Engineer: The target is a winged helix-turn-helix transcriptional regulator from an Acidimicrobiaceae bacterium.

Target sequence: MLFWTSAPRRCVPIASEAASQVQVDRTNSLILLLHNLARRLKPTPGGGPKLPSGTRVAPRHIEILIHLVNAREMSVSDIANRLGVNLATASLSVTQLANIGIVERKEDPEDHRRTIVSIAEPYLKIASEINAEKVMPMRRALGEMGEEKSDLLLELLVELEQKVKQQPEFRDEPSGEVAV

Starting minibinder: PLTEKDRAVEGLFGLYEKMMDGEAFTEEELQTVERVLADMPEAQEVLAELREYYEEVQRAKAQ

The two are predicted to dock like this:
């Protein structure tokens, strides 16, 4: 009969177990902190400014507006790329915003095949307020940390992301054929 | 192997996604993550939001 440990149990030193537990606690704290920060940057359900008709803007629509505040004008393909969605999904979301009058669409004067999207004049103030609620607190917090700490934080986050992407669970395979 | 705390963090994220989608969850599910993550300051704000959402859903069912 095989108990869980079919081989002789290794005597794990207490210091090794303490280091392993410290790493588990550190990992959970980091993941929770990243989740907390990400929540601050994403639209909340039922949150955000009400339109004059009382209609609330969907989270995806809020993401589009934030990008448009920063860029002023974007093609539909640019929006798709920034959202990480396909062109059809971005086009549908833009159409929905255009139908309620929040955004305007026009042909690119330099390329008639491209549709350029911008925030309609009556909604510029509201969209700017949404963007300020999401971006400015982060910018101010980094400013309070100072340039040296802010630069170090970015450096460390870049390194962390690269190491995570190199793990077998997250490695990007060039073939694109994924066997089950 | 995954610890009880690891599973509770995953559980917390799952409940948060249900809240974002407007789905219900049980009090037992919520109590489990509240208990295991009680000593994690980083979780307390999200736990409070989930508890408020759960209670709001229960009040709506009572009507």
């Amino acid at each position: 009969m095989l108990f869980w440990t079919s081989a002789p149990r290794r005597c794990v030193p207490i210091a090794s177990e303490a280091a392993s537990q410290v790493q588990v606690d550190r990992t959970n704290s980091l993941i929770l902190l990243l989740h907390n920060l990400a929540r601050r940057l994403k639209p909340t359900p039922g949150g955000g400014p009400k339109l004059p008709s009382g209609t609330r803007v969907a989270p995806r629509h809020i993401e589009i507006l934030i990008h448009l505040v920063n860029a002023r004008e974007m093609s539909v393909s640019d929006i798709a790329n920034r959202l990480g969605v396909n062109l059809a999904t971005a086009s549908l979301s833009v159409t929905q915003l255009a139908n309620i009058g929040i955004v305007e669409r026009k042909e690119d004067p330099e390329d008639h095949r491209r549709t350029i999207v911008s925030i309609a004049e009556p909604y510029l103030k509201i969209a700017s307020e949404i963007n300020a609620e999401k971006v400015m607190p982060m910018r101010r917090a980094l400013g309070e940390m100072g340039e040296e700490k802010s630069d170090l934080l970015l450096e460390l986050l870049v390194e962390l992301e690269q190491k995570v992407k190199q793990q077998p669970e997250f490695r990007d395979e060039p073939s694109g054929e994924v066997a089950v | 192997p995954l610890t009880e705390k690891d599973r509770a963090v995953e559980g917390l994220f799952g409940l948060y996604e249900k809240m974002m989608d407007g789905e219900a969850f049980t009090e037992e599910e919520l109590q489990t993550v509240e208990r295991v993550l009680a000593d994690m300051p980083e979780a307390q704000e999200v736990l409070a939001e989930l508890r408020e959402y759960y209670e709001e859903v229960q009040r709506a069912k009572a009507q």

Analyst: Every structure here, and every gain, loss or tie, is computed rather than measured.

Engineer: Would you expect F13L+E45R+E49Y in the binder to destabilise the complex?

Analyst: Yes, it is likely destabilised, and no reliable pose emerges. In the starting design, Phe13 on helix 1 rests against the target's Ile31, Leu32 and His35, while Glu45 and Glu49 on helix 3 pair with its Arg40 and Arg39. Removing both acids may be costly.

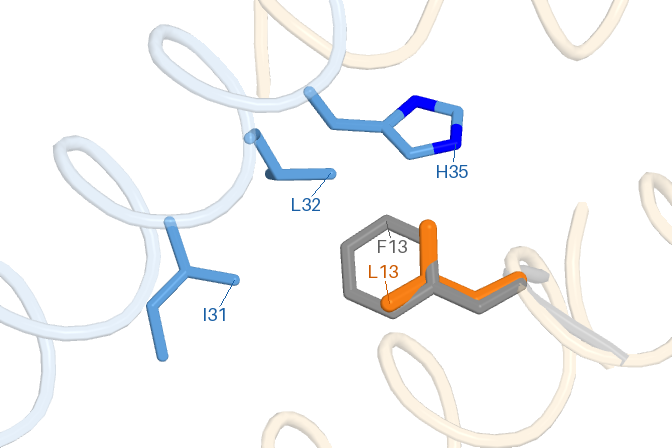
F13L overlaid on the earlier pose near the target's Ile31, Leu32 and His35, with old side chains gray, new ones orange and target residues blue. Throughout, dashed lines are the polar contacts of just the one model drawn; a bond that most other predictions lack is treated as absent in the text.

Engineer: Is F13S+E42N a neutral change for binding?

Analyst: No, it's predicted to be detrimental, leaving the pose uncertain. Serine gives up Phe13's nonpolar bulk, and asparagine shortens Glu42, which lay along the target's Ser29, Leu32 and Leu33.

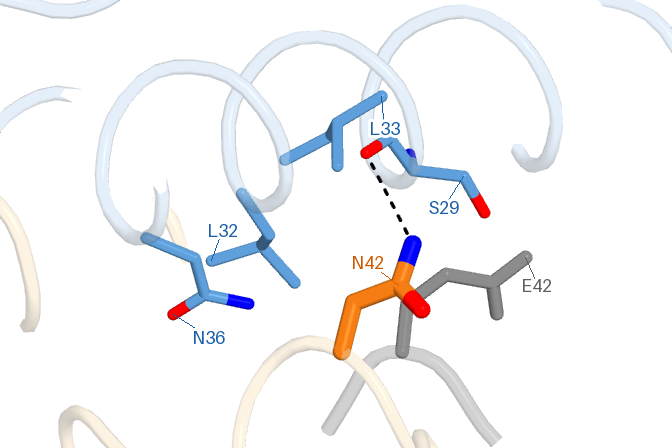
E42N beside the target's Ser29, Leu32, Leu33 and Asn36.

Engineer: Will the target be bound less tightly after E17D+V46E?

Analyst: No, more tightly in the prediction, making this the best design so far. Position 17 makes no consistent contact either way. Val46 only leaned on the target's Arg39; glutamate adds a salt bridge there and a hydrogen bond to its His35, plausibly explaining the gain.

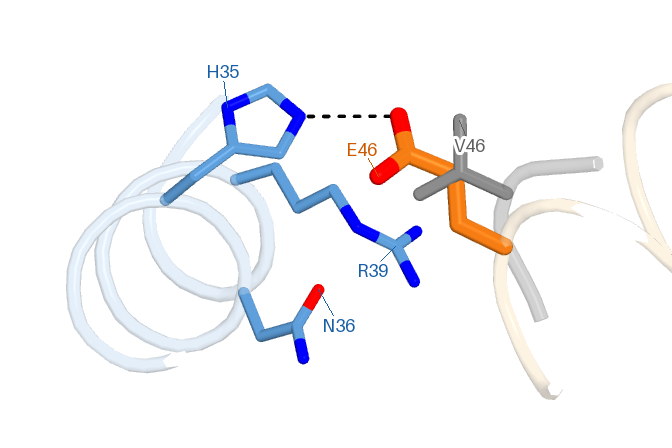
V46E with the target's His35, Asn36 and Arg39.

Engineer: Pick the word for binding with K5S+L12Y+M20Y: stronger or weaker?

Analyst: Much weaker, as modelled, with no dependable pose. Previously, Lys5 paired with the target's Asp25, Leu12 grazed its Leu32, and Met20 touched its Pro45. Any of these helix 1 replacements could be responsible.

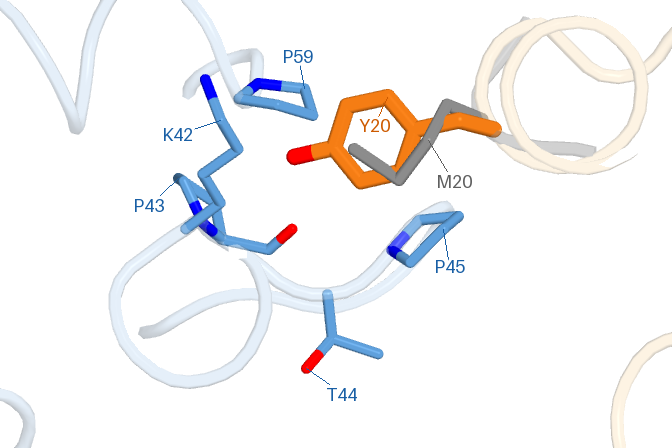
M20Y overlaid on the earlier pose near the target's Lys42, Pro43, Pro45 and Pro59.

Engineer: Would E46Q+E49N destabilise the complex?

Analyst: Yes, it likely would. Gln46 keeps the hydrogen bond to the target's His35, but neither amide can form a salt bridge with its Arg39. The binder's Glu45 picks up that arginine, apparently without fully compensating.

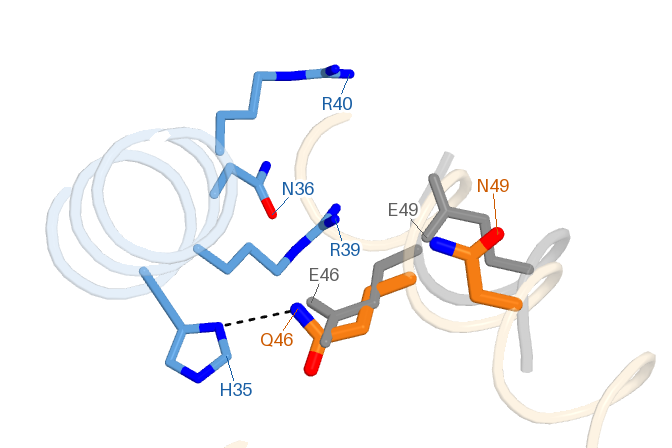
E46Q+E49N around the target's His35, Arg39 and Arg40.

Engineer: Is K5S+M20Y+E45D neutral?

Analyst: No, the predicted benefit is large, and it becomes the best design so far. Where methionine touched Pro45, Tyr20 nestles among the target's Lys42, Pro43, Pro59 and Arg60, hydrogen-bonding to Glu63 and, backbone to backbone, to Arg60. Ser5 trades the Asp25 salt bridge for a hydrogen bond to the target's Asn28, while Asp45 hardly reaches its Arg40. Tyrosine looks like the main contributor, though it isn't isolated. K5S and M20Y also accompanied L12Y, which casts suspicion on that replacement.

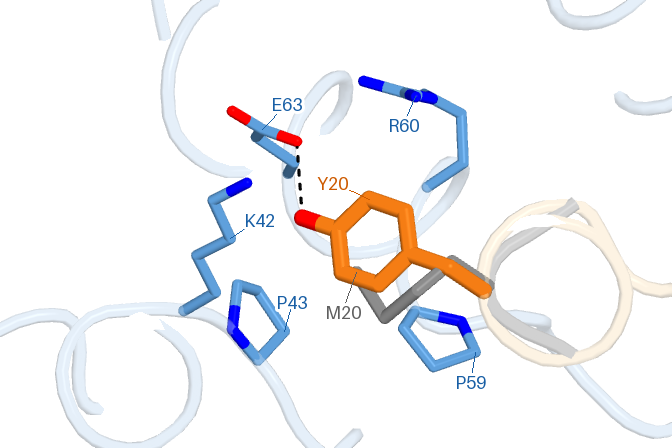
M20Y, with the old binder overlaid on the new pose, among the target's Lys42, Pro43, Pro59, Arg60 and Glu63.

Engineer: Does L12F+M40S loosen the hold on the target?

Analyst: Yes, greatly, by prediction, and the pose becomes unreliable. Serine is too short to mimic the binder's loop residue Met40 against the target's Asn28 and Leu32. Leu12 had little target contact, so an aromatic there may disturb the binder's own packing.

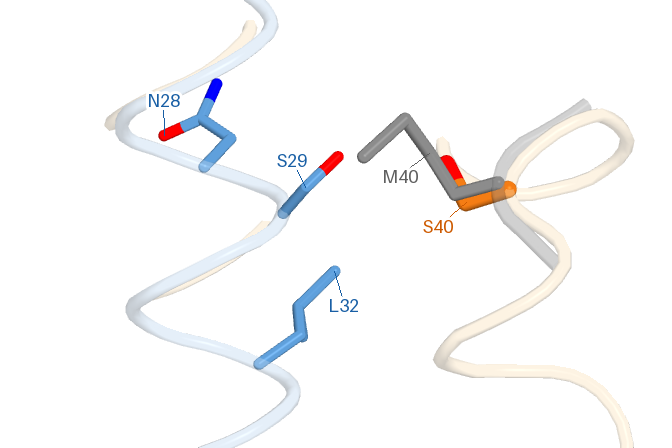
M40S overlaid on the earlier pose near the target's Asn28, Ser29 and Leu32.

Engineer: Stronger or weaker with Y20N+D45E+E46R?

Analyst: Predicted binding is far weaker, without a trustworthy pose. Asparagine lacks Tyr20's ring and reach, and Arg46 puts positive charge where glutamate paired with the target's Arg39. Restoring Glu45 doesn't offset them.

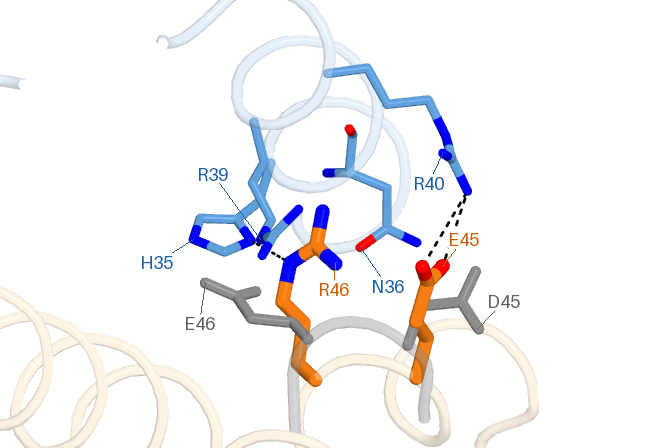
E46R+D45E near the target's His35, Arg39 and Arg40.

Engineer: Would you expect Y20W+M40H to destabilise the complex?

Analyst: Yes, likely severely; no clear pose results. Tryptophan is bulkier than tyrosine and lacks a hydroxyl to offer the target's Glu63. Histidine may also fit its Leu32 less well than flexible methionine.

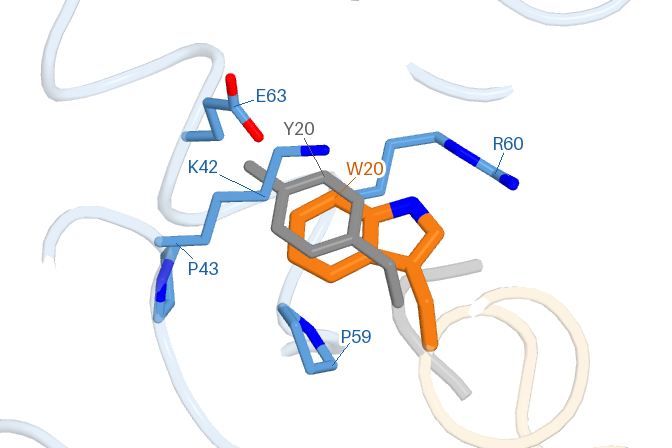
Y20W among the target's Lys42, Pro43, Pro59, Arg60 and Glu63.

Engineer: Is M40T+E46L+E56S neutral for binding?

Analyst: Yes, about neutral as computed, so the best design so far stays. The binder shifts, and Thr40 meets the target's Val24 instead of Asn28 and Leu32. Leu46 keeps only packing against its Arg39, and Ser56 loses the salt bridge to the target's Arg56. New contacts, including a backbone hydrogen bond from the binder's Val36 to the target's Val22, may compensate.

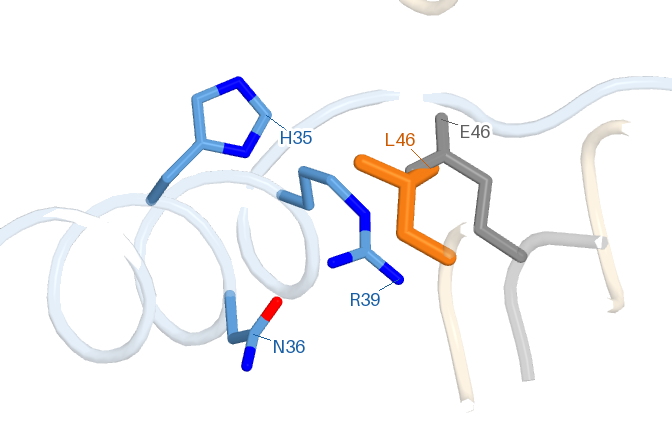
E46L beside the target's His35, Asn36 and Arg39.

Engineer: Will the target be held less tightly after Y53T+E56Y?

Analyst: Yes, far less in the model, with no settled pose. The binder's Glu56 had paired with the target's Arg56, but the previous step lost that pairing without a net cost. Tyr53 had no consistent target contact, so the contacts don't explain this drop.

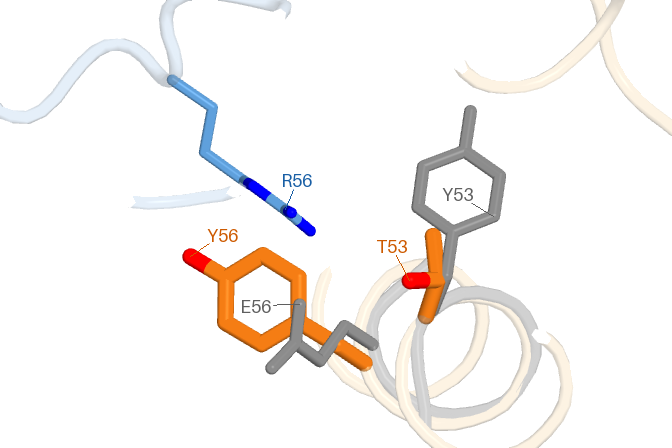
E56Y+Y53T overlaid on the earlier pose near the target's Arg56.

Engineer: Which word fits binding with D21G+E46V: stronger or weaker?

Analyst: Stronger, by prediction, and this is now the best design so far. Gly21 gives up a salt bridge to the target's Arg60, and Val46 loses glutamate's polar bonds to its His35 and Arg39, though the binder's Phe13 regains contact with the target's Leu32. Perhaps glycine lets the end of helix 1 settle closer. Evidently position 46 needn't be acidic.

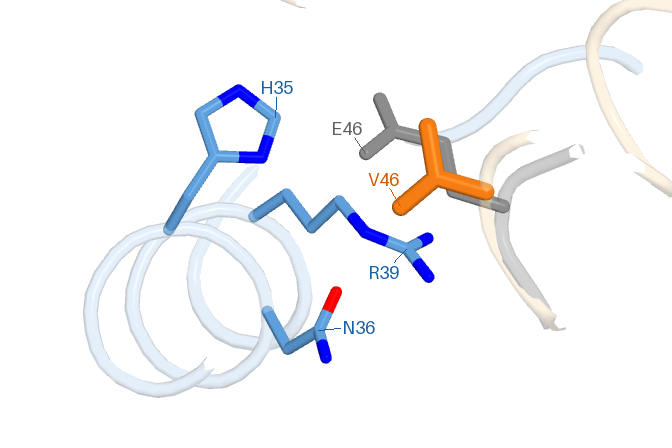
E46V beside the target's His35, Asn36 and Arg39.

Engineer: Would F13Y+Y16R+E42Q destabilise the complex?

Analyst: Yes, likely by a lot, and the pose is unresolved. Arg16 replaces a ring lying against the target's His35 and Arg39, risking repulsion. Tyr13 brings a hydroxyl toward its nonpolar Ile31 and Leu32, and Gln42 neutralises a glutamate that hydrogen-bonded to its Ser29.

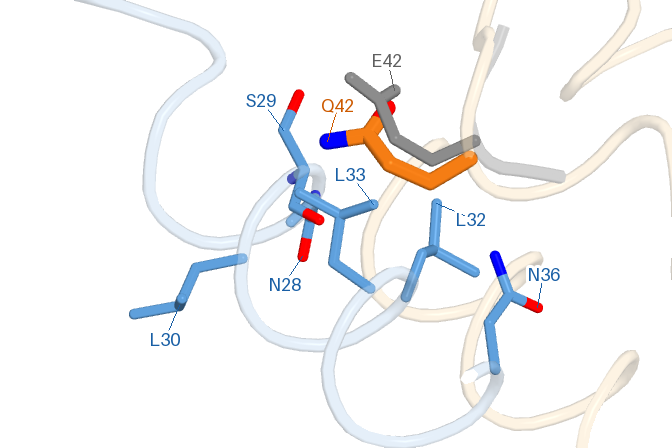
E42Q overlaid on the earlier pose near the target's Ser29, Leu32, Leu33 and Asn36.

Engineer: Is D6E+E10M+F13L a neutral change?

Analyst: No, it's predicted to help, and becomes the best design so far. Glu6 exchanges a hydrogen bond to the target's Asn28 for contact with its Val24. Leu13 keeps only His35 of phenylalanine's partners, but Met10, replacing a glutamate without steady contacts, covers the target's Ile31, as Val9 now does too. Sharing out that nonpolar coverage may be what helps.

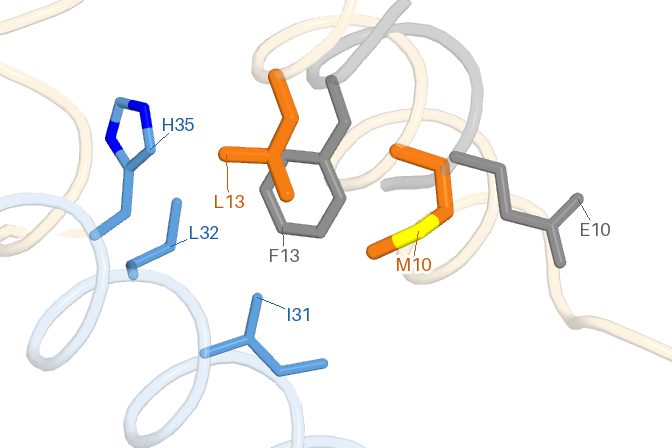
F13L+E10M against the target's Ile31, Leu32 and His35.

Engineer: Is the target bound less tightly after E6D+Y20M?

Analyst: Yes, much less, as modelled. Asp6 recovers the hydrogen bond to the target's Asn28, but Met20 keeps none of tyrosine's contacts. Nearby, the binder's Asp17 and Met19 lose the target's Arg60 and Pro45, suggesting that Tyr20 anchors this whole end.

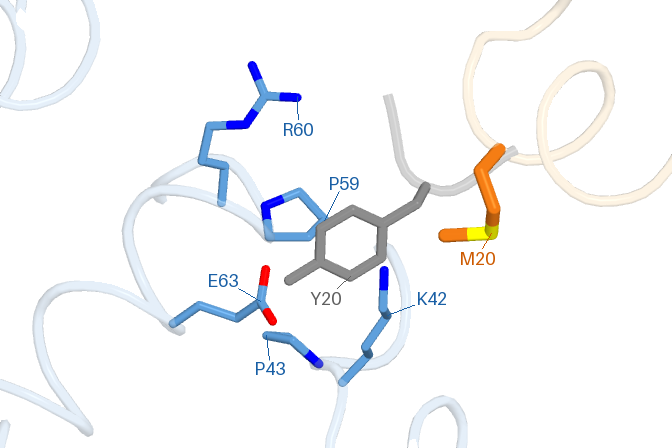
Y20M near the target's Lys42, Pro43, Pro59, Arg60 and Glu63.

Engineer: Stronger or weaker with M19W+G21L?

Analyst: Much weaker is the prediction. Trp19 still touches the target's Pro45, but Leu21 loses glycine's light contact with its Ala58, Arg60 and Gln96. The binder's Asp17 and Tyr20 both let go of Arg60, so the added bulk probably displaces the helix end.

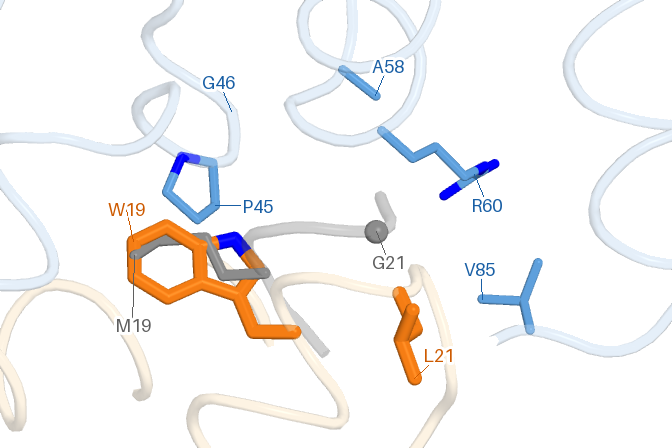
M19W+G21L near the target's Pro45, Ala58 and Arg60.

Engineer: Would you expect S5I+V9I+V46I to destabilise the complex?

Analyst: Yes, it is likely destabilised. Ile5 cannot keep serine's hydrogen bond to the target's Asn28, Ile9 loses its Ile31, and Ile46 only skims its His35, Asn36 and Arg39. The larger side chains seem to fit less snugly.

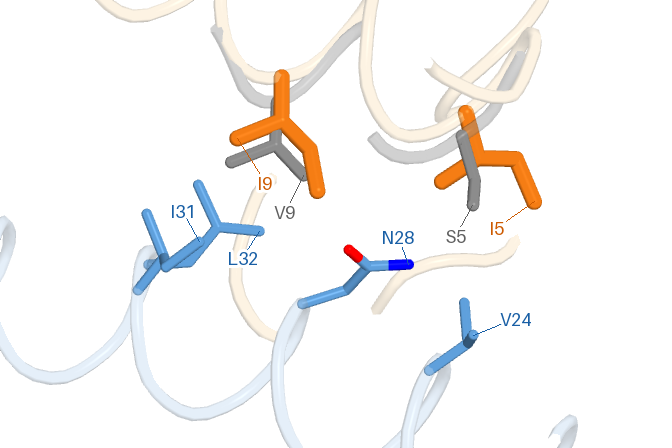
V9I+S5I near the target's Val24, Asn28, Ile31 and Leu32.

Engineer: Which design is best overall?

Analyst: The one carrying K5S+D6E+E10M+F13L+E17D+M20Y+D21G+E45D, with position 46 back at valine. It is predicted to bind far better than the start, with a confidently modelled interface.

Its sequence: PLTESERAVMGLLGLYDKMYGGEAFTEEELQTVERVLADMPEAQDVLAELREYYEEVQRAKAQ

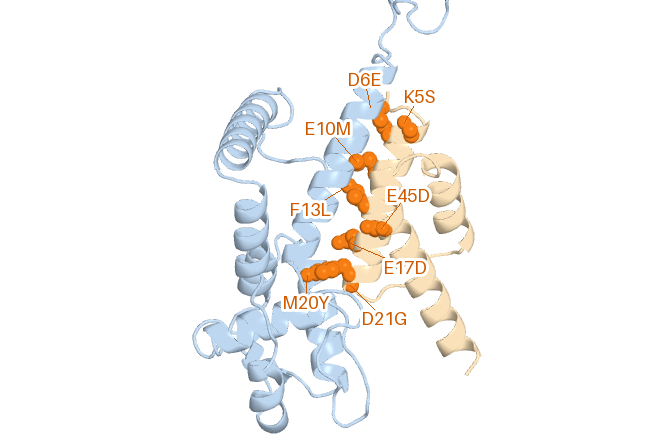
The whole final complex, with the target pale blue, the binder pale orange and side chains that differ from the start as orange spheres.

Engineer: What does this target want from a binder?

Analyst: The predictions favor tyrosine at binder position 20, with its ring among the target's Lys42, Pro43, Pro59 and Arg60 and a hydrogen bond to Glu63. Beside it they favor glycine at 21, and Asp17 facing that arginine.

Along the target's helix, they favor moderately sized nonpolar binder residues: Val9, Met10, Leu13, Met40 and Ala43 together cover its Ile31, Leu32 and His35. The binder's Ser5 and Glu42 hydrogen-bond to the target's Asn28 and Ser29, while Tyr16, Val46 and acidic Glu49 surround its Arg39.

They disfavor replacing Tyr20, aromatics at 12, extra bulk around 19 and 21, and positive charge near the target's Arg39 and Arg40. Since every step combined replacements, these single-position preferences remain inferences.